Biochemist: The target is a NUMOD4 domain-containing protein from Cytophagales: MKTRQIVVGVNRVWDIDGYSTYFFDAKGAFYRFNARGEVIPLKRTMKRYTQGYVLKSRFFSLSQLRPMLRWHNRDEPAKNHPADF

The starting antibody Fv, with each chain numbered sequentially, is: VH: QVQLVQSGAEVKKPGASVKVSCKASGYTFTDDTIHWVRQAPGQGLEWMGYINPKSGNTKYAQNFQDRVTMTRDTSISTAYMELSRLRSDDTAVYYCARSRPTWDGLAFDYWGQGTTVTVSS VL: DIVMSQSPSSLSASVGDRVTITCKSSQSIFYSGVEFNHLAWYQQKPGKSPKLLIYWGDKLQSGVPDRFSGSGSGTDFTLTISSLQPEDFATYYCQQSDDGVTFGQGTKLEIK

Predicted complex (target, then binder):
Amino acid sequence: MKTRQIVVGVNRVWDIDGYSTYFFDAKGAFYRFNARGEVIPLKRTMKRYTQGYVLKSRFFSLSQLRPMLRWHNRDEPAKNHPADF
Amino acid sequence: QVQLVQSGAEVKKPGASVKVSCKASGYTFTDDTIHWVRQAPGQGLEWMGYINPKSGNTKYAQNFQDRVTMTRDTSISTAYMELSRLRSDDTAVYYCARSRPTWDGLAFDYWGQGTTVTVSS
Amino acid sequence: DIVMSQSPSSLSASVGDRVTITCKSSQSIFYSGVEFNHLAWYQQKPGKSPKLLIYWGDKLQSGVPDRFSGSGSGTDFTLTISSLQPEDFATYYCQQSDDGVTFGQGTKLEIK
Repeated sequence: MKTRQIVVGVNRVWDIDGYSTYFFDAKGAFYRFNARGEVIPLKRTMKRYTQGYVLKSRFFSLSQLRPMLRWHNRDEPAKNHPADF
Repeated sequence: QVQLVQSGAEVKKPGASVKVSCKASGYTFTDDTIHWVRQAPGQGLEWMGYINPKSGNTKYAQNFQDRVTMTRDTSISTAYMELSRLRSDDTAVYYCARSRPTWDGLAFDYWGQGTTVTVSS
Repeated sequence: DIVMSQSPSSLSASVGDRVTITCKSSQSIFYSGVEFNHLAWYQQKPGKSPKLLIYWGDKLQSGVPDRFSGSGSGTDFTLTISSLQPEDFATYYCQQSDDGVTFGQGTKLEIK
């Protein structure tokens, strides 16, 4: 498997209900934690004319993700270890 | 039924402090964020800041940063806002309001009844 | 700070009229992550607390009559009341929540 790009200093703004290792930042960029607690950037994908994201091998459209969003209390920075919340 | 009930009206002199309480009921107090918003007579709404009741973390609007303190007591589901070094232009109605951290965003879906604070010189 | 500018400051209208109120933000408040606007609308009657009408720019709050609607995106937003009722005479505020919270200055809707 090729080396993945790891980012630091991202702020978690929106968590995903049921997918505790995934989050959006303030600008709408999408991320997950890997098993070592490193932050991996993820890109938007397309399925049959619908934009969305893949979480744990399952595609979710933007309209499916919206009701799953949970505000991460904007005053708290991203943590470097995965939360099994 | 979700309800936010605030403490009663206050009359203060310039230089004093005021502490307003906001008691929540009808939901789990630590699940949602409490904001404070004030409204001077005949004026619009001015956001003062928020507290996360679970963590106690706060964020204050820049204009209030050096004079406001927001706290809570989770055992009685109550949030507090204290404003120090009062001036006559702090005369206003002070509201607490709830924002849920859920998909309906950062809108304020429930508001307290308001607390009138009068600062007379 | 993001400035929210409402127009008009006041408006006279009759029951049954269609009313529009506009709100402009000093910078975009569109959230590209799942594509919504950090924009809410409130109604306030004299001596009462504000009441949430619209969130995300265009989503109707539960229990609010469907004659209220929100539209626009980015910087330019509109609240529409399709057929004005006697209970709709109030002051209306827009609110951004993209960076802190700021409100528009308000629009007072009065009986003509």

Structural biologist: All the structures and binding changes here are computed, and none is confirmed by measurement.

Biochemist: The first step takes heavy threonine 102 to serine and light valine 34 to lysine. What happens?

Structural biologist: Heavy Thr102 rests on target Arg70, while light Val34 sits among target Phe24, Leu65, Arg66 and Leu69. Computed binding goes down sharply, and no reliable complex emerges. A charge in that largely hydrophobic pocket is a plausible cause, though the two mutations aren't separated.

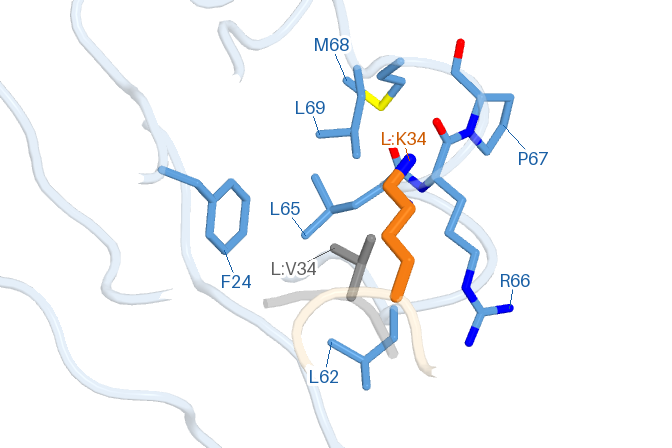
Light valine 34 to lysine, overlaid on the earlier pose near target Phe24 and Leu65, with the old side chain gray, the new one orange and target residues blue. Throughout, dashed lines are the polar contacts of just the one model drawn; the text goes by what most predictions agree on, which may be fewer bonds.

Biochemist: What about heavy tryptophan 103 to alanine?

Structural biologist: This CDR-H3 tryptophan touches target Pro67 and shares a backbone hydrogen bond with target Leu69. Predicted binding is much stronger, making this the new baseline. Alanine keeps the bond and lies against target Trp14 and Leu69, so the smaller residue probably lets the loop seat better.

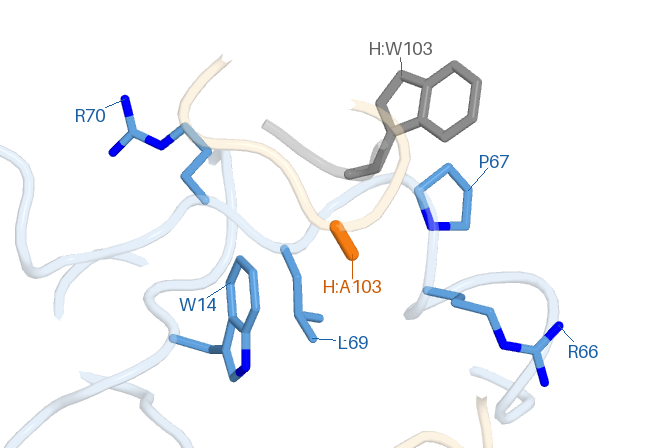
Heavy tryptophan 103 to alanine, with target Trp14, Pro67 and Leu69.

Biochemist: And light phenylalanine 36 to isoleucine?

Structural biologist: In the baseline, this CDR-L1 ring leans on target Arg66. The mutation is predicted to be neutral and isn't kept. Isoleucine preserves that contact, suggesting the ring is dispensable, although heavy Ala103 loses its backbone bond.

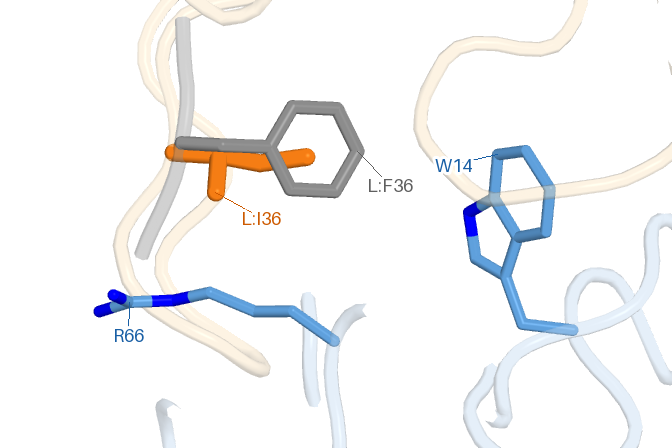
Light phenylalanine 36 to isoleucine, with target Trp14 and Arg66.

Biochemist: How about light tyrosine 31 to aspartate with light glutamate 35 to leucine?

Structural biologist: Tyr31 contacts target Trp14, Ala26 and Gly28 and hydrogen-bonds to the backbone of target Asp25. Glu35 forms a salt bridge with target Arg44, touches target Leu62 and bonds through its backbone to target Arg66. The pair badly underperforms in silico, leaving the binding mode uncertain. Losing either the ring or the salt bridge could be responsible.

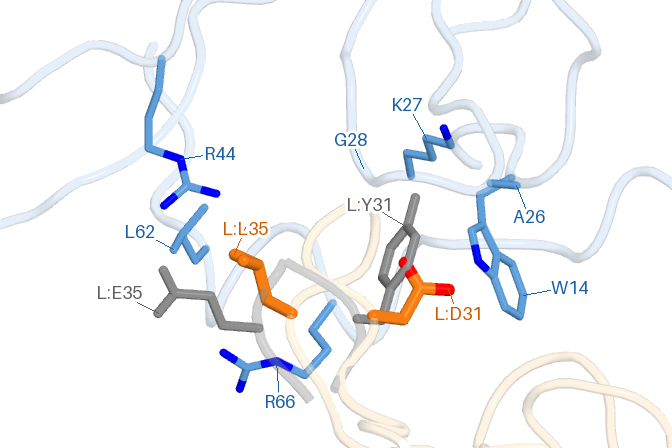
Light tyrosine 31 to aspartate and glutamate 35 to leucine, overlaid on the earlier pose near target Trp14 and Arg44.

Biochemist: And light glutamate 35 to leucine alone?

Structural biologist: That replaces the partner of target Arg44 but spares light Tyr31. Computed binding still goes down steeply, with no dependable placement. Leucine cannot pair with arginine, so the salt bridge appears important.

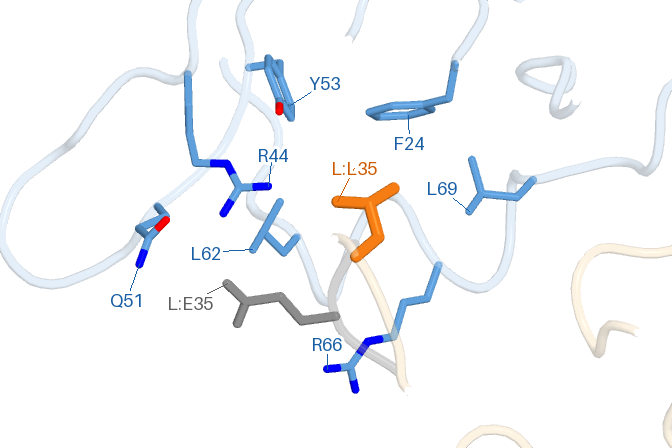
Light glutamate 35 to leucine, with target Arg44 and Leu62.

Biochemist: What does light phenylalanine 36 to leucine do?

Structural biologist: It replaces the ring beside target Arg66, and predicted binding is far weaker. Leucine still touches that arginine, as isoleucine does, so the contacts don't explain the difference.

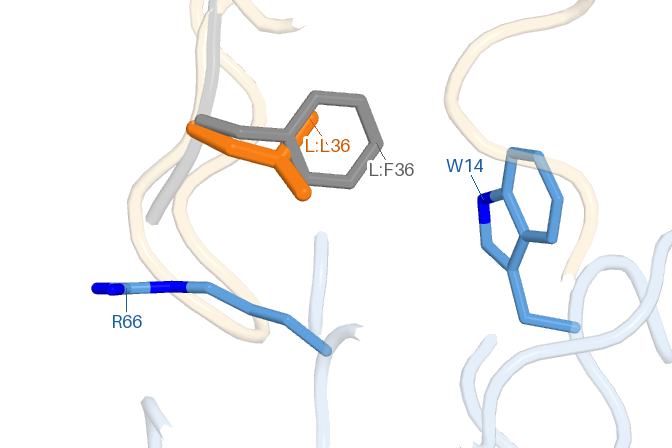
Light phenylalanine 36 to leucine, with target Trp14 and Arg66.

Biochemist: Next, light glycine 33 to histidine with light glutamate 35 to serine?

Structural biologist: Both original residues engage target Arg44, glycine through its backbone and glutamate through its charge. This step is predicted to be strongly deleterious, and no convincing complex forms. Losing the salt bridge might suffice, so histidine's share is unclear.

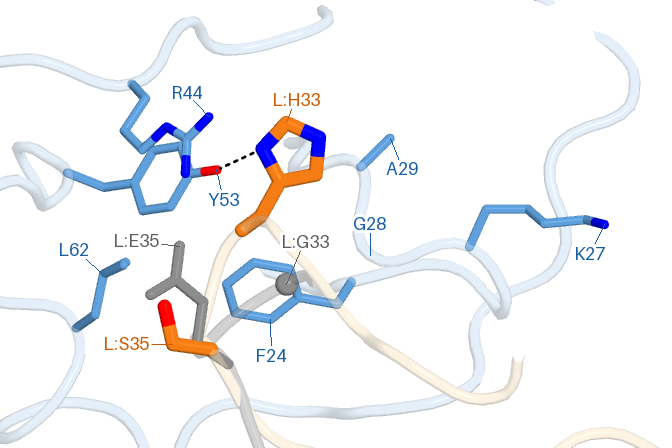
Light glycine 33 to histidine and glutamate 35 to serine, with target Arg44 and Tyr53.

Biochemist: What about light valine 34 to glutamate?

Structural biologist: Valine fills the pocket by target Phe24, Leu65 and Leu69. Computed binding goes down heavily, and the antibody can't be placed with confidence. Even with target Arg66 nearby, burying a carboxylate probably costs too much.

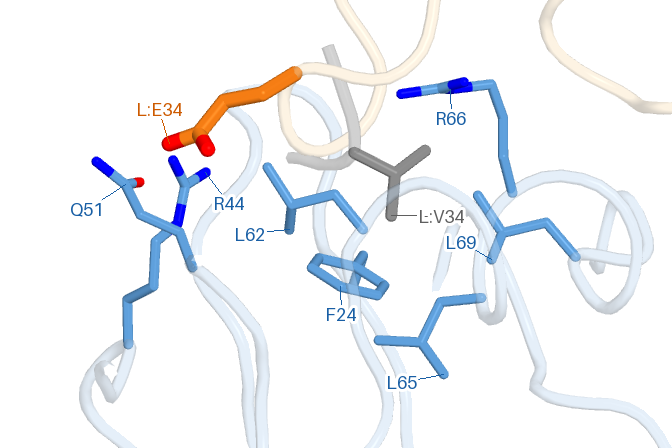
Light valine 34 to glutamate, overlaid on the earlier pose near target Phe24, Leu65 and Arg66.

Biochemist: And light phenylalanine 36 to tryptophan?

Structural biologist: This enlarges the ring resting on target Arg66. The variant underperforms in silico. Tryptophan also reaches target Trp14 and Leu69, and light Gly33 gains a backbone bond to target Tyr53, so the contacts offer no clear reason for the decline.

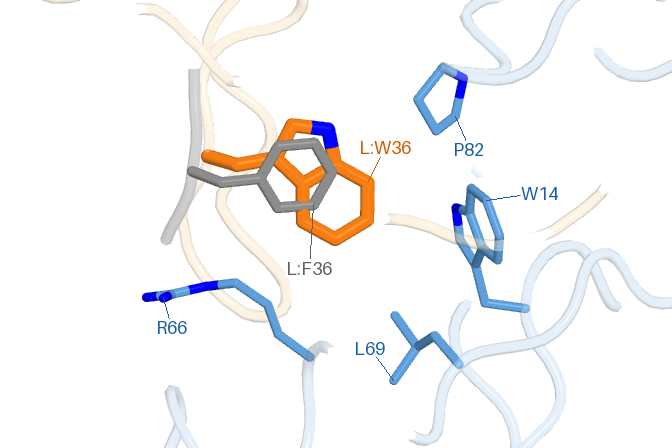
Light phenylalanine 36 to tryptophan, with target Trp14, Arg66 and Leu69.

Biochemist: How does heavy lysine 54 to histidine fare?

Structural biologist: This CDR-H2 lysine only grazes target Glu76. Predicted binding is much weaker. Histidine makes no lasting contact, and heavy Ala103 loses its backbone bond while light Gly33 gains one to target Tyr53. Lost charge attraction may contribute, but so faint a contact hardly explains the size of the drop.

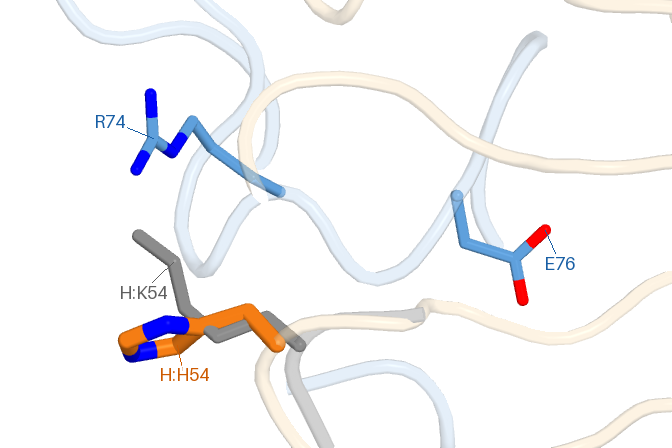
Heavy lysine 54 to histidine, with target Arg74 and Glu76.

Biochemist: And light tyrosine 31 to histidine?

Structural biologist: Tyrosine lies against target Trp14, Ala26 and Gly28 and bonds to target Asp25. The mutation is predicted to be highly deleterious. Histidine touches target Trp14 and Phe24 but loses the other three, probably because it is too short. New contacts from light Gly33 and His38 apparently don't compensate.

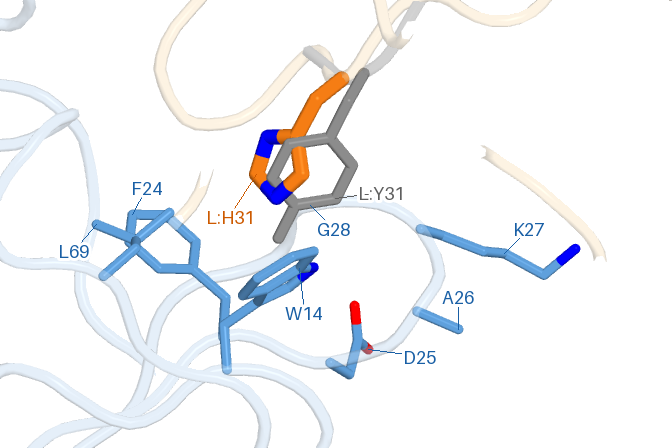
Light tyrosine 31 to histidine, with target Trp14, Phe24 and Asp25.

Biochemist: What about light histidine 38 to tyrosine?

Structural biologist: This CDR-L1 histidine just brushes target Trp14. Computed binding goes up, and the variant becomes the baseline. Tyrosine presses against that tryptophan and hydrogen-bonds to it, and light Phe36 now touches it too. The longer reach seems to outweigh the loss of heavy Ala103's backbone bond.

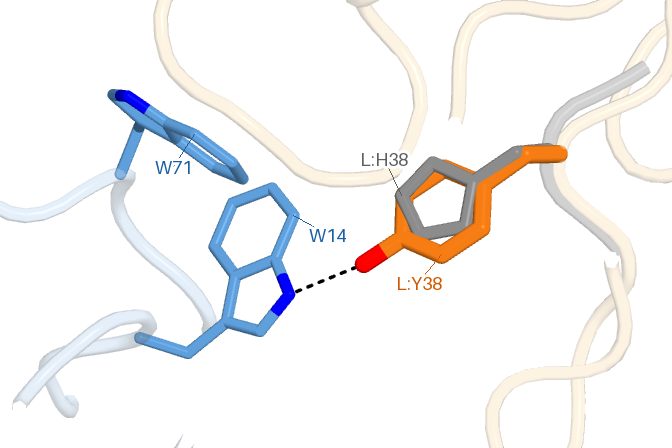
Light histidine 38 to tyrosine, with target Trp14 and Trp71.

Biochemist: Next, light glycine 33 to tyrosine?

Structural biologist: Glycine's backbone bonds to target Arg44. With tyrosine, predicted binding is far weaker and no trustworthy arrangement appears. The loop may lack room for a side chain, or need a backbone shape that favors glycine.

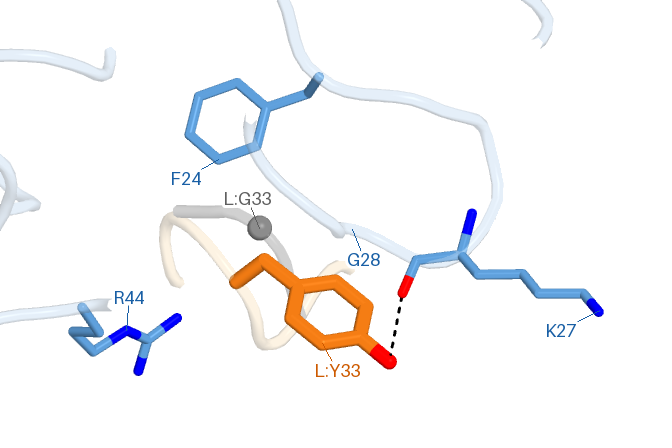
Light glycine 33 to tyrosine, with target Phe24, Lys27 and Arg44.

Biochemist: How about heavy aspartate 104 to serine with light valine 101 to tryptophan?

Structural biologist: Neither original residue, in CDR-H3 and CDR-L3 respectively, contacts the target consistently. The pair outperforms the baseline in silico and is carried forward. Light Trp101 meets target Trp71, while heavy Ser104 has no stable partner. Backbone bonds return from heavy Ala103 to target Leu69 and from light Gly33 to target Tyr53. The aromatic contact may help, but neither mutation can be credited alone.

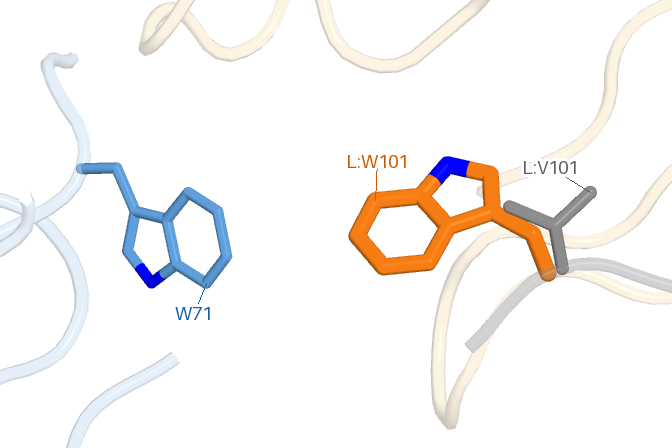
Light valine 101 to tryptophan, with target Trp71.

Biochemist: And light valine 34 to leucine?

Structural biologist: Valine still nestles among target Phe24, Leu65, Arg66 and Leu69. Computed binding goes down. Leucine adds target Tyr53 and Leu62, and heavy Pro101 and light Phe36 gain contacts, but heavy Ala103 loses its hold on target Trp14 and Leu69. The extra bulk may shift how the loops sit.

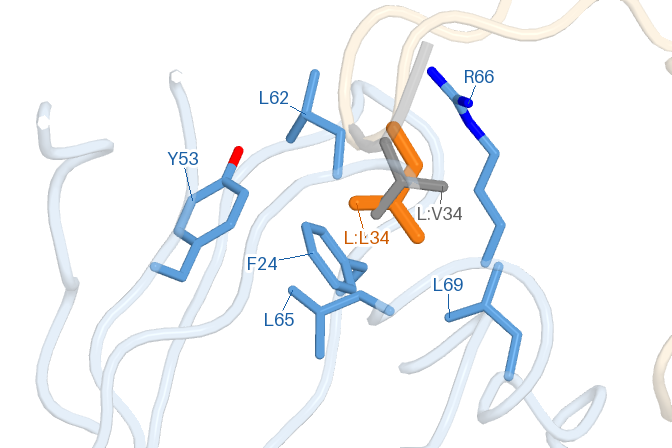
Light valine 34 to leucine, with target Phe24, Tyr53 and Leu62.

Biochemist: What does heavy threonine 33 to phenylalanine do?

Structural biologist: In this baseline, the CDR-H1 threonine only skims target Arg74. Predicted binding is essentially unchanged, so the baseline stays. Phenylalanine scarcely reaches target Trp71, which suggests a peripheral position.

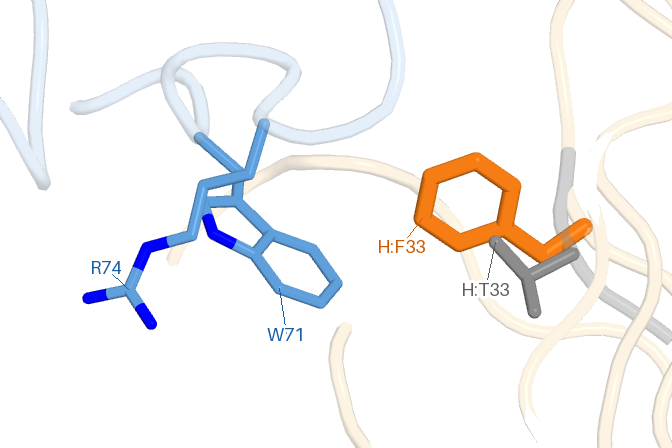
Heavy threonine 33 to phenylalanine, with target Trp71 and Arg74.

Biochemist: And light glycine 33 to aspartate?

Structural biologist: Glycine's backbone now bonds to target Arg44 and Tyr53. The variant severely underperforms in silico, with no credible docking. Aspartate is much smaller than tyrosine, so the position probably needs glycine's minimal size or flexibility.

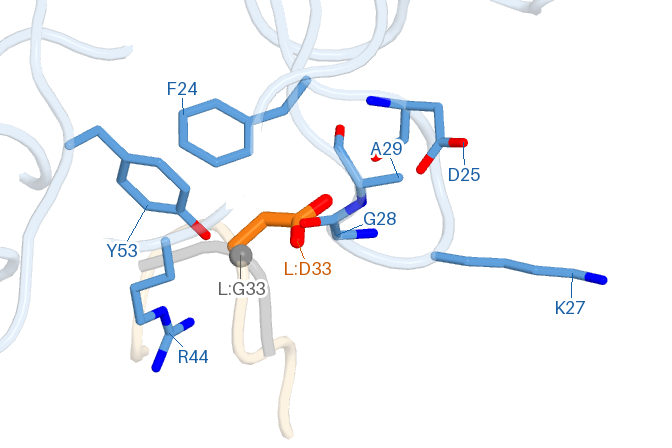
Light glycine 33 to aspartate, overlaid on the earlier pose near target Arg44 and Tyr53.

Biochemist: Which design comes out best overall?

Structural biologist: The one combining heavy tryptophan 103 to alanine, heavy aspartate 104 to serine, light histidine 38 to tyrosine and light valine 101 to tryptophan. Its predicted binding is far stronger than the starting design's, and its interface is confidently modelled.

Its sequence is: VH: QVQLVQSGAEVKKPGASVKVSCKASGYTFTDDTIHWVRQAPGQGLEWMGYINPKSGNTKYAQNFQDRVTMTRDTSISTAYMELSRLRSDDTAVYYCARSRPTASGLAFDYWGQGTTVTVSS VL: DIVMSQSPSSLSASVGDRVTITCKSSQSIFYSGVEFNYLAWYQQKPGKSPKLLIYWGDKLQSGVPDRFSGSGSGTDFTLTISSLQPEDFATYYCQQSDDGWTFGQGTKLEIK

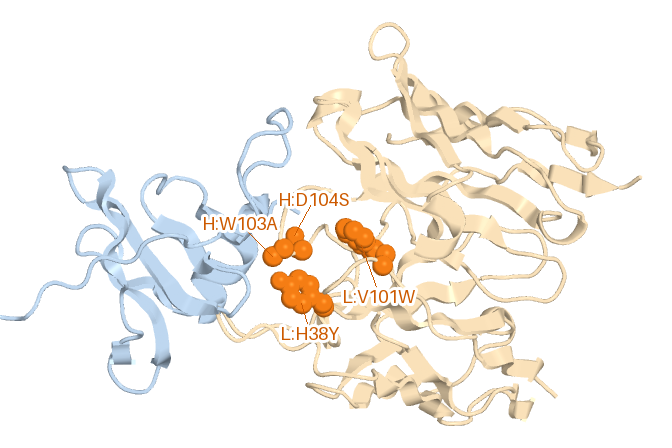
The final complex, with the target pale blue, the binder pale orange and side chains that differ from the start as orange spheres.

Biochemist: So what does this target want from a binder?

Structural biologist: The predictions favor a closely fitted CDR-L1. That means light Tyr31 reaching the backbone of target Asp25, light Gly33 offering its own backbone to target Arg44 and Tyr53, a compact hydrophobic light Val34 in the pocket by target Phe24, and an acidic light Glu35 paired with target Arg44.

They also favor a small residue at heavy 103 beside target Leu69 and tyrosine at light 38 against target Trp14. Target Trp71 is held by the backbone of heavy Pro101 and by light Trp101, whose predicted benefit is seen only together with heavy Ser104.

They disfavor charge or extra bulk at light 34, leucine or tryptophan at light 36, histidine at heavy 54, and replacing light Tyr31, Gly33 or Glu35. A larger side chain that touches more of the target doesn't necessarily improve predicted binding.